The target is a sigma-70 family RNA polymerase sigma factor from Sphingobacteriaceae.

Target sequence: MSERTKEELLFKKHYKSLCHFAWGMTSDMLAAEDVVSDAFLVYFNQKDRISEDETAIKNFLYSTVRFSCYNLARQRKIVNRYWEKNGYLDRYDSEIENNIIRSEVLAEILSIVATLPNACQQVFRKGYLEGLSNAEIAEEMGIRVNTVKTQKQRGMQVLIQKLNPEFLALFIFFIKN

Starting antibody Fv, numbered sequentially along each chain: VH: QVQLVQSGGGLVKPGGSLRLSCAASGFTFSKYPMSWIRQAPGKGLEWVSDIKSSGDKTEYADFVKGRLTISRDNVKNSMYLHMNSLRVEDTAVYYCARDNLHFDVWGQGTLVTVSA VL: EIVMTQSPGTLSLSPGETATLSCRASQMVHEILFAWYQQRRGQAPRLLIYGMFNRYTDTPDRFRGSGSGTDFILTISRLEPEDFAVYYCQYIYGNTLTFGQGTKLEIK

In silico complex, binder last:
């Protein structure tokens, strides 16, 4: 396998989830994309000094992105849900690993949901991303609560068919907790 | 458990040769770059050389080029430092280390003494 | 070529106090390529902090990295007897690795 093909596969595998991870910290998708692009540039320049183990490469990419986002947030005093919950923490622990898993699951879910009608997408985003109740979603969208429930069921059926079973199990675990 | 166990040091006269060995266990050795770092008595740490996980690319600090050769055997999970034309200033404890951008696992160190 | 200059050379403190160790790079550097190591007497070095503030496995939370640009700081709160050791910063520049000259943290 050529070096160019390996690099393209690595980029495609992680780019979206890294961007979602960075966006949670920056609240600015352009900044998130810049941070992620820089992380890949650092990786490619230093790959001879990094393990070829897939877990090690993933950990390097997420650590580099987290570091860059932490610097941006501290320097610009960004206030969002991530920093309100975590503070400007400067250590690695199990909560960071859980956040990475959530970002990977979310990236896959949003990719699948993007293939659905707009009303279904809005219900899904408001319910699972914004944390609104069915009644709150119904009020914001000007629709009945039963319509919200039906749209959630429709989206869930598509996820059951298309989402990796492990990611589906993790998603169900996250929404119940 | 991840471990690097070193051997091969000793006393040698100037101009002499030695081979240092570093045996790895507890991780997939062939997926990690490796380095040698040295420390002269009472002095700080000094990077010597590294080798890519595949073994096909090596780098050396300027002070040792031409005299020291790093190699690895991914079947035996071992790394070597072949030392030739040794000088008194090469006297140091030599450490092998696992690279993952930074040195996250270290061997116990091997003393090399170069003395007339 | 990059030079890593550590200060102070020696720091004398008592257990329970807070140590502040400094490492200065001669040029602007990417912080993910930076690390701190501890070497206790008679032992091999061990990785403490990588990428400026990430604690390596089993590094106690009293060890904190900070800084930016050319200036990097290791802060050790509530000093324990085992913390009295030599500390090295390290940076990767191009194809080479450079250590600072070390800071010895000793009991007052």
């Amino acid at each position: 396998m050529s070096e160019r093909t390996k690099e393209e596969l690595l980029f495609k595998k992680h780019y979206k989830s890294l961007c979602h991870f960075a966006w949670g910290m920056t609240s600015d998708m352009l900044a998130a994309e810049d941070v992620v692009s820089d992380a890949f540039l650092v990786y490619f320049n230093q790959k001879d000094r990094i393990s070829e183990d897939e877990t090690a490469i993933k950990n390097f990419l997420y650590s580099t992105v987290r570091f860059s986002c932490y610097n941006l947030a501290r320097q610009r005093k960004i206030v969002n849900r991530y920093w309100e919950k975590n503070g400007y923490l400067d250590r690695y622990d199990s909560e960071i690993e859980n956040n990475i898993i959530r970002s990977e699951v979310l990236a896959e879910i949003l990719s699948i949901v993007a293939t659905l009608p707009n009303a279904c997408q809005q219900v899904f985003r408001k319910g699972y991303l914004e944390g609104l109740s069915n009644a709150e979603i119904a009020e914001e969208m000007g629709i009945r609560v039963n319509t919200v429930k039906t749209q959630k069921q429709r989206g869930m059926q598509v996820l059951i068919q298309k989402l990796n079973p492990e990611f589906l199990a993790l998603f169900i675990f996250f929404i119940k907790n | 458990q991840v471990q690097l166990v070193q051997s091969g040091g000793g006393l040698v006269k100037p101009g002499g040769s030695l081979r240092l060995s570093c045996a790895a266990s507890g991780f997939t050795f062939s997926k990690y770059p490796m380095s040698w770092i040295r420390q002269a008595p009472g002095k700080g740490l000094e990077w010597v050389s590294d080798i890519k996980s595949s073994g096909d690319k090596t780098e050396y600090a300027d002070f040792v080029k031409g005299r020291l050769t790093i190699s690895r055997d991914n079947v035996k999970n071992s790394m070597y430092l072949h030392m030739n034309s040794l000088r008194v200033e090469d006297t140091a404890v030599y450490y092998c280390a696992r690279d993952n951008l930074h040195f996250d696992v270290w061997g116990q160190g091997t003393l090399v003494t170069v003395s007339a | 070529e990059i030079v890593m200059t550590q200060s102070p050379g020696t720091l004398s403190l008592s257990p329970g106090e807070t140590a502040t160790l400094s490492c200065r790079a001669s040029q602007m550097v990417h912080e993910i390529l930076f690390a701190w190591y501890q070497q206790r007497r008679g032992q091999a070095p061990r990785l403490l902090i990588y990428g400026m503030f990430n604690r390596y496995t089993d590094t106690p939370d009293r060890f904190r990295g900070s800084g930016s640009g050319t200036d990097f700081i290791l802060t050790i709160s509530r000093l324990e007897p085992e913390d009295f050791a030599v500390y090295y910063c390290q940076y990767i520049y191009g194809n080479t690795l450079t250590f600072g000259q070390g800071t010895k943290l000793e009991i007052k």

Every structure and outcome here reflects a computer model's view of the interface, and none was measured in a lab.

## Variant 1: VL Asn54→Glu

Predicted affinity following VL Asn54→Glu turns out higher. This CDR-L2 asparagine hydrogen-bonds to the target's Arg66. Glutamate, longer and negatively charged, forms a salt bridge there and also packs against target Phe67 and Tyr92. The charge pairing probably explains the gain, and this variant becomes the incumbent, the design to beat.

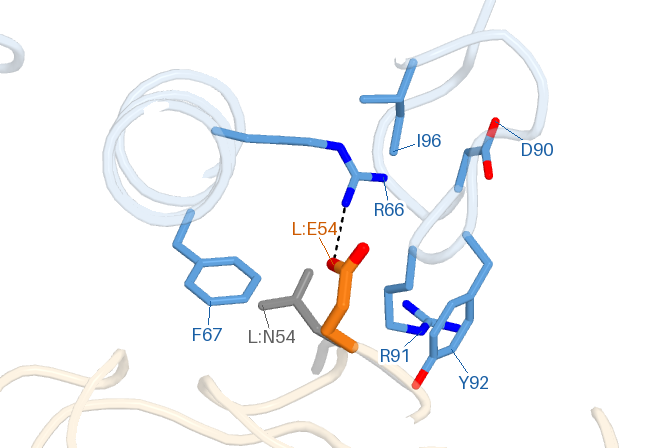
VL Asn54→Glu near target Arg66, Phe67 and Tyr92, with the old side chain gray, the new one orange and target residues blue. Dashes in these pictures mark polar contacts in a single prediction; the text counts only contacts that most of the models share.

## Variant 2: VL Gly51→Tyr and Gly94→Lys

With VL Gly51→Tyr and Gly94→Lys, the binder's modelled hold on the target is much stronger. In CDR-L2, glycine only grazes target Phe67, whereas tyrosine lays its ring against Phe60 and Ser63 on a target helix. VL Lys94, in CDR-L3, merely brushes target Gln46. Covering that helix surface looks the likelier cause, though the pairing prevents firm credit. Both substitutions carry forward.

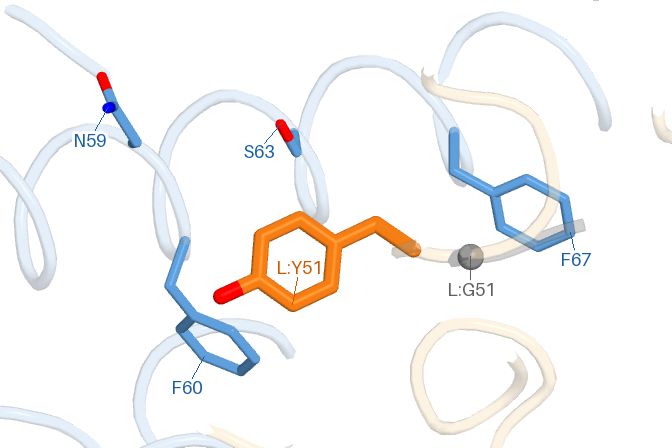
VL Gly51→Tyr beside target Phe60, Ser63 and Phe67.

## Variant 3: VH Tyr32→Trp and VL Ile92→Pro

Taken together, VH Tyr32→Trp and VL Ile92→Pro are predicted to favor binding. The CDR-H1 tyrosine rests on target Ser51, and tryptophan's broader ring extends to Asp53 and Ala56. In CDR-L3, proline gives up most of isoleucine's contact with target Arg49, but the backbone of nearby VL Lys94 gains a hydrogen bond to that arginine. Either change could help, and both join the incumbent.

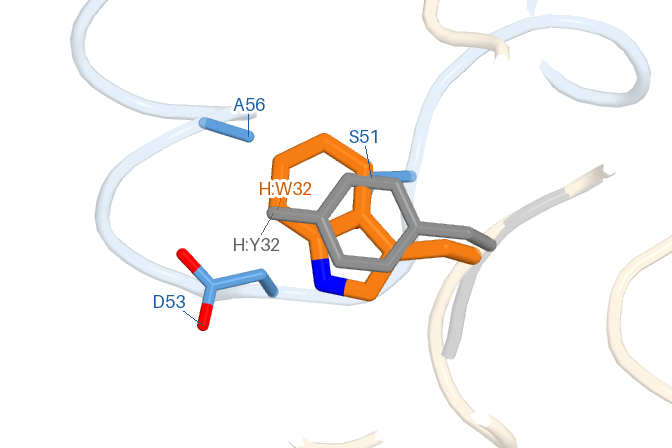
VH Tyr32→Trp with target Ser51, Asp53 and Ala56.

## Variant 4: VH Lys52→Tyr and VL Leu33→Thr

Computed affinity after VH Lys52→Tyr and VL Leu33→Thr is far lower. Tyrosine in CDR-H2 still lies against target Asp48 but cannot replace lysine's salt bridge, and the shorter threonine in CDR-L1 scarcely reaches target Gln46. The hydrogen bond from VH Ser53 to target Glu52 also disappears. Lost charge and lost packing may both matter, and the incumbent stays.

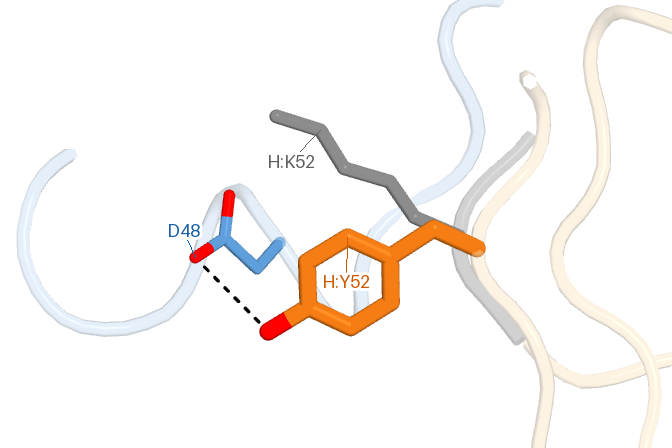
VH Lys52→Tyr next to target Asp48.

## Variant 5: VL Tyr51→Leu

In the VL Tyr51→Leu variant, the binder's predicted grip is weaker. Leucine meets the same target residues, Phe60 and Ser63, but elsewhere VH Leu101 loses its packing on target Arg49 and Ile50, and VH Pro33 leaves target Ser51. The aromatic ring may help seat the whole Fv in a way leucine does not. Tyrosine is kept.

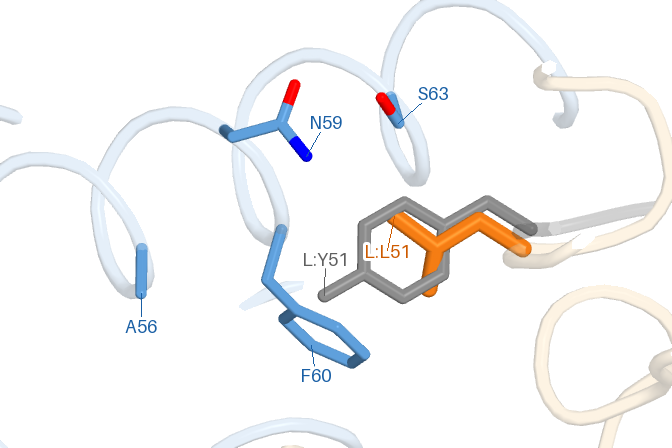
VL Tyr51→Leu facing target Phe60 and Ser63.

## Variant 6: VL Glu31→Ser and Tyr51→Asn

As a pair, VL Glu31→Ser and Tyr51→Asn appear in the model to disfavor binding. Serine preserves the CDR-L1 contact with target Phe67. Asparagine gains a hydrogen bond to target Ser63 but lets go of Phe60, plausibly a poor trade for aromatic packing. Neither is adopted.

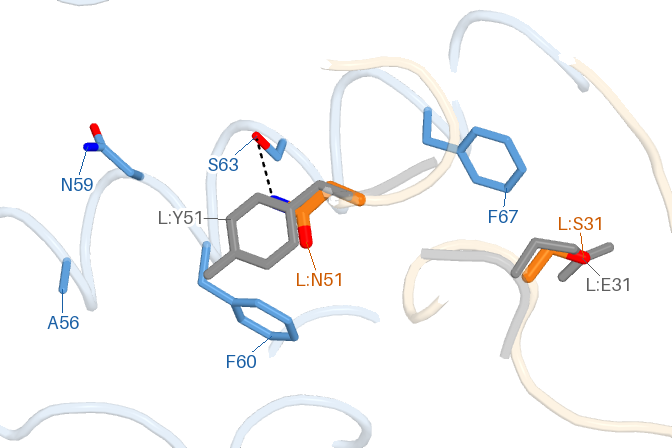
VL Tyr51→Asn and Glu31→Ser near target Phe60, Ser63 and Phe67.

## Variant 7: VL Asn95→Ser and Leu97→Met

Predicted affinity following VL Asn95→Ser and Leu97→Met is essentially unchanged. VL position 95 hydrogen-bonds to target Arg49 through its backbone, which serine does equally well. Methionine packs against that arginine more closely than leucine, without evident benefit. The incumbent stands.

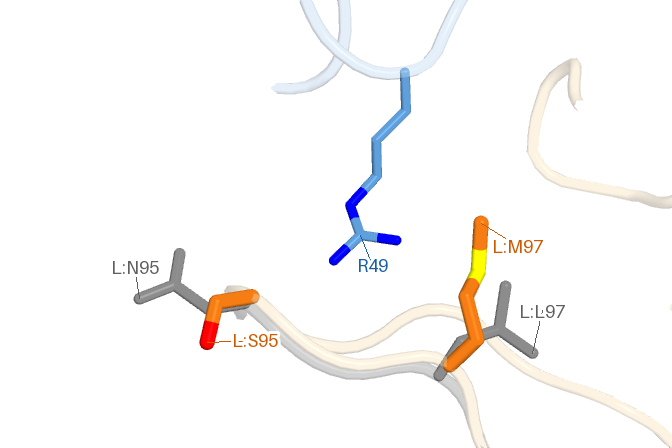
VL Asn95→Ser and Leu97→Met around target Arg49.

## Variant 8: VH Leu101→Lys and VL Tyr51→Val

With VH Leu101→Lys and VL Tyr51→Val, the expected hold is far weaker. In the incumbent, the CDR-H3 leucine nestles among target Gln46, Arg49, Ile50 and Phe60, and hydrogen-bonds to Arg49 backbone to backbone. The variant yields no reliable binding arrangement, so its contacts cannot be read. A positive charge in this partly greasy site could be costly, as could losing the tyrosine ring. Both substitutions are dropped.

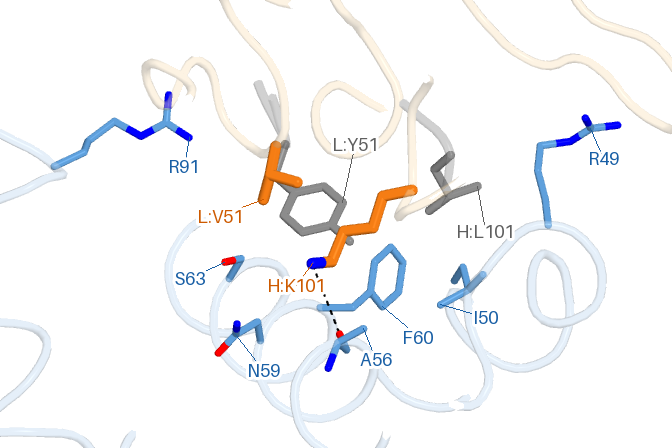
VH Leu101→Lys and VL Tyr51→Val with target Arg49, Ile50, Phe60 and Ser63.

## Variant 9: VL His30→Lys and Tyr51→Leu

Together, VL His30→Lys and Tyr51→Leu are computed to disfavor binding. Lysine in CDR-L1 keeps histidine's contact with target Val42 but misses Phe67, while leucine holds target Phe60 without Ser63. Since the leucine alone already lowers predicted affinity, the lysine's effect is unclear. The incumbent remains.

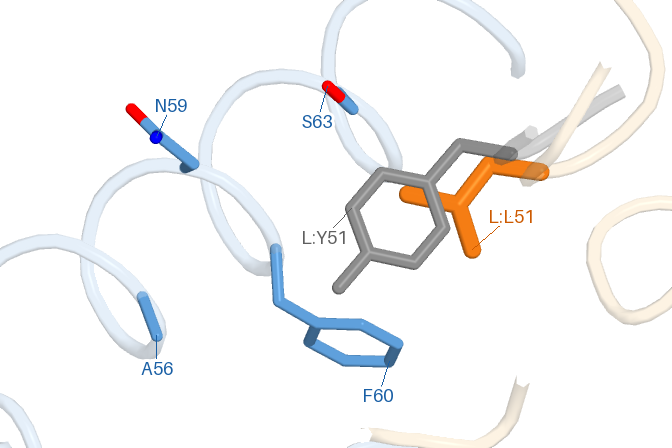
VL Tyr51→Leu alongside target Asn59, Phe60 and Ser63.

## Variant 10: VH Trp32→Tyr and VL Tyr51→Gly

Modelled affinity after VH Trp32→Tyr and VL Tyr51→Gly turns out much lower. Both restore starting residues, giving up packing on target Asp53 and Ala56 and on Phe60 and Ser63, respectively. The result supports the value of the larger rings as a pair, and they stay in the incumbent.

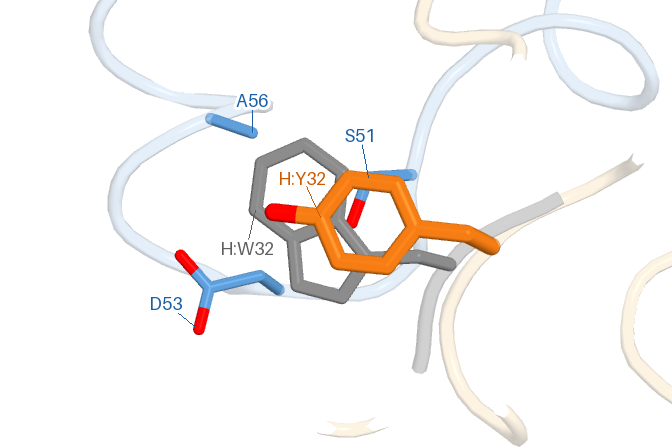
VH Trp32→Tyr by target Ser51, Asp53 and Ala56.

## Variant 11: VL Leu33→Phe and Tyr51→Val

In the variant with VL Leu33→Phe and Tyr51→Val, the predicted hold is much weaker. Phenylalanine reaches beyond target Gln46 to Val42 and Phe60, while valine retains only Ser63. Meanwhile, VL His30 loses target Val42 and VL Ile32 loses target Phe67. The new ring may displace its CDR-L1 neighbors, or simply fail to compensate for the missing tyrosine. Neither substitution is kept.

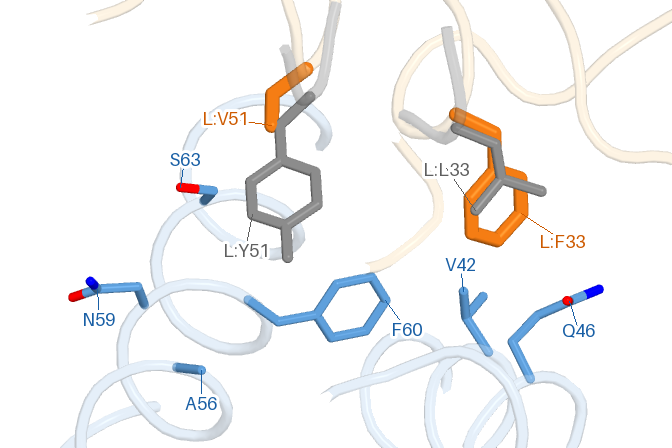
VL Leu33→Phe and Tyr51→Val against target Val42, Gln46, Phe60 and Ser63.

## Variant 12: VL Phe53→Gln

Taken on its own, VL Phe53→Gln appears binding-neutral in the model. The CDR-L2 phenylalanine packs on target Phe67 and Arg91, whereas glutamine only skims the area. New contacts from VL Tyr50 and Tyr51 to target Asn59 may offset the loss, or this ring may contribute little. The incumbent is retained.

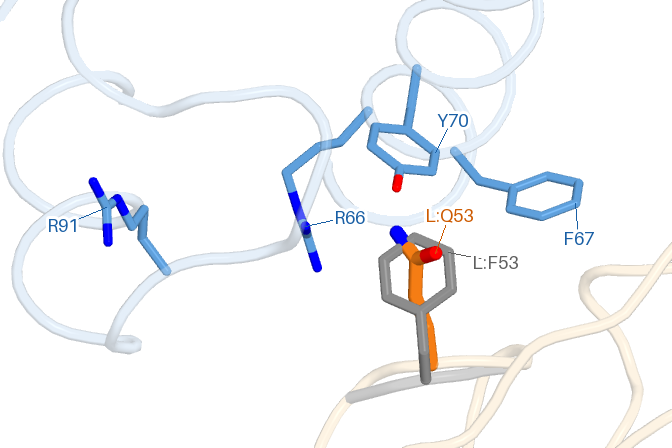
VL Phe53→Gln near target Arg66, Phe67, Tyr70 and Arg91.

## Variant 13: VH Pro33→Tyr and VL Tyr51→Gln

Predicted affinity following VH Pro33→Tyr and VL Tyr51→Gln is far lower. The compact CDR-H1 proline normally fits against target Arg49, Ile50 and Ser51. Tyrosine might crowd that spot while glutamine removes the ring from target Phe60, but the model cannot place this variant with confidence, so both ideas are conjecture. The pair is discarded.

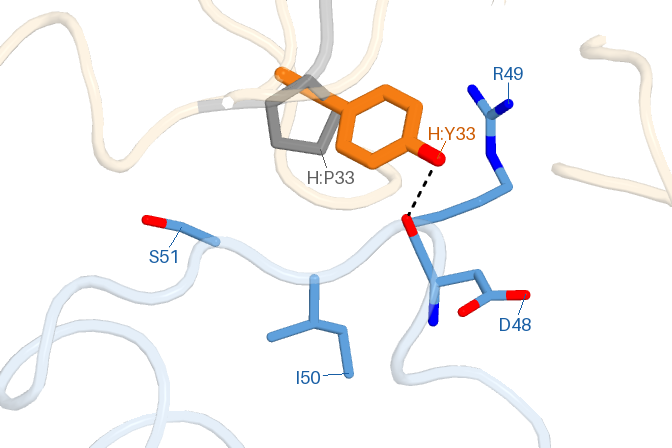
VH Pro33→Tyr at target Arg49, Ile50 and Ser51.

## Variant 14: VL Tyr51→Gly and Glu54→Asp

With VL Tyr51→Gly and Glu54→Asp, the computed grip is weaker. Aspartate keeps the salt bridge to target Arg66 and the incumbent's hydrogen bond to Ser63, and it avoids glutamate's close approach to the like-charged target Asp93. Glycine, however, abandons target Phe60 and Ser63, which seems the likelier cause of the decline. Nothing carries forward.

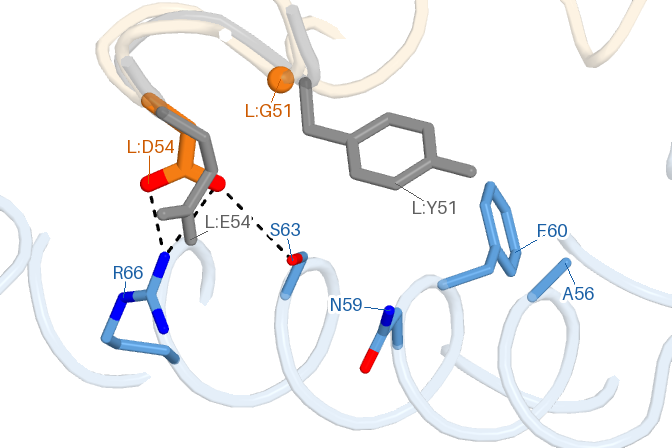
VL Glu54→Asp and Tyr51→Gly with target Phe60, Ser63 and Arg66.

## Variant 15: VH Pro33→Glu and VL Phe53→Trp

In combination, VH Pro33→Glu and VL Phe53→Trp are predicted to disfavor binding. Tryptophan spreads across target Arg66, Phe67, Tyr70 and Asp90. Glutamate hydrogen-bonds to the backbone of target Arg49 but forms no salt bridge, and it forfeits proline's packing on Ile50 and Ser51. Hydrogen bonds from VH Ser53 to target Glu52 and from VL Thr96 to target Arg49 also vanish. Disruption here may outweigh the added aromatic surface, and the incumbent holds.

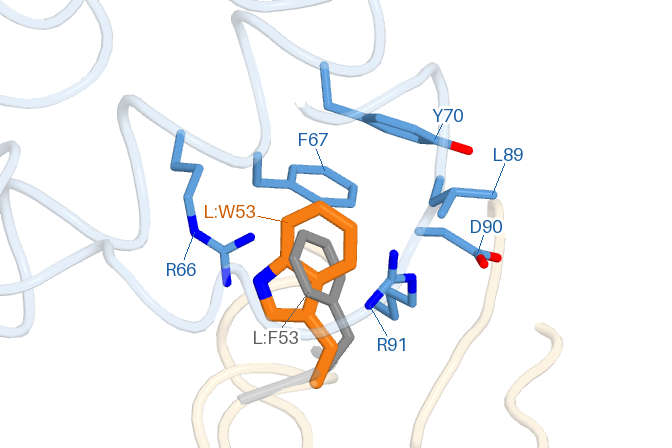
VL Phe53→Trp among target Arg66, Phe67, Tyr70 and Asp90.

## Variant 16: VL Asn95→Asp

Expected affinity following VL Asn95→Asp is about the same. The backbone hydrogen bond to target Arg49 persists, and the new charge makes no salt bridge. As with serine earlier, the side chain seems to matter little. Asparagine stays.

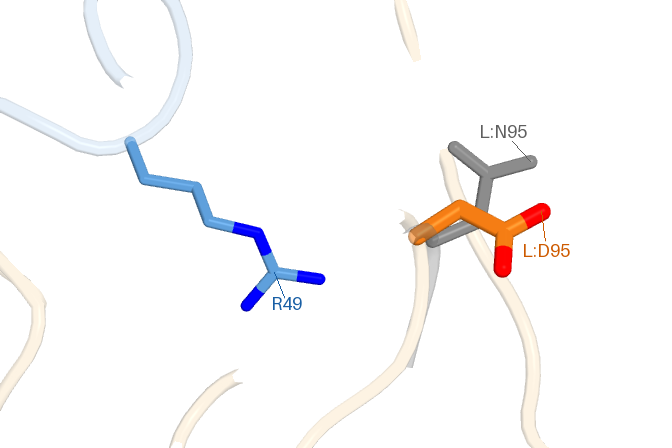
VL Asn95→Asp beside target Arg49.

## What this target wants

The best design is variant 3, which carries VH Tyr32→Trp and VL Gly51→Tyr, Asn54→Glu, Ile92→Pro and Gly94→Lys. It has a confidently modelled interface and is predicted to bind far better than the start.

Final sequence: VH: QVQLVQSGGGLVKPGGSLRLSCAASGFTFSKWPMSWIRQAPGKGLEWVSDIKSSGDKTEYADFVKGRLTISRDNVKNSMYLHMNSLRVEDTAVYYCARDNLHFDVWGQGTLVTVSA VL: EIVMTQSPGTLSLSPGETATLSCRASQMVHEILFAWYQQRRGQAPRLLIYYMFERYTDTPDRFRGSGSGTDFILTISRLEPEDFAVYYCQYPYKNTLTFGQGTKLEIK

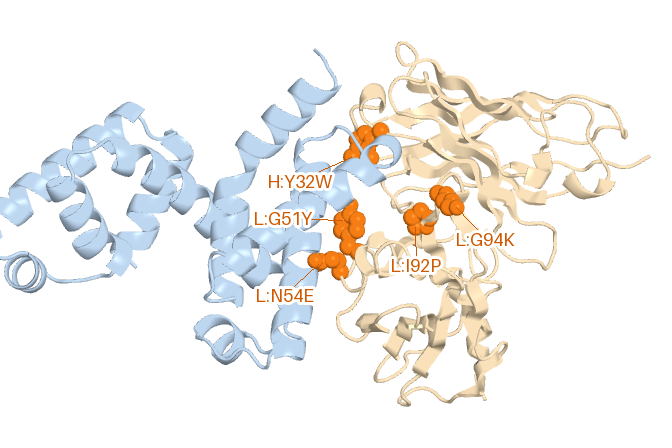
The final complex, with the target pale blue, the binder pale orange and side chains that differ from the start as orange spheres.

On the target's helical face, the predictions favor tyrosine at VL 51 against Phe60 and Ser63, and an acidic side chain at VL 54 to meet Arg66. These have the clearest support, since each position was also changed alone.

Along the target stretch from Asp48 to Ala56, they favor a broad ring at VH 32, compact proline at VH 33, hydrophobic leucine at VH 101 and lysine at VH 52 opposite Asp48, although this evidence comes from paired substitutions. Target Arg49 is a hub, held by a salt bridge from VH Asp50 and by the CDR-H3 and CDR-L3 backbones. VL 53, 95 and 97 appear more forgiving.

The predictions argue against smaller or non-aromatic residues at VL 51. More tentatively, they discourage removing the charge at VH 52, adding charge at VH 33 or 101, enlarging VH 33, or replacing the VL Leu33 that rests on target Gln46. A new hydrogen bond or extra contact is not favored when it comes at the expense of packing around target Ile50 and Phe60.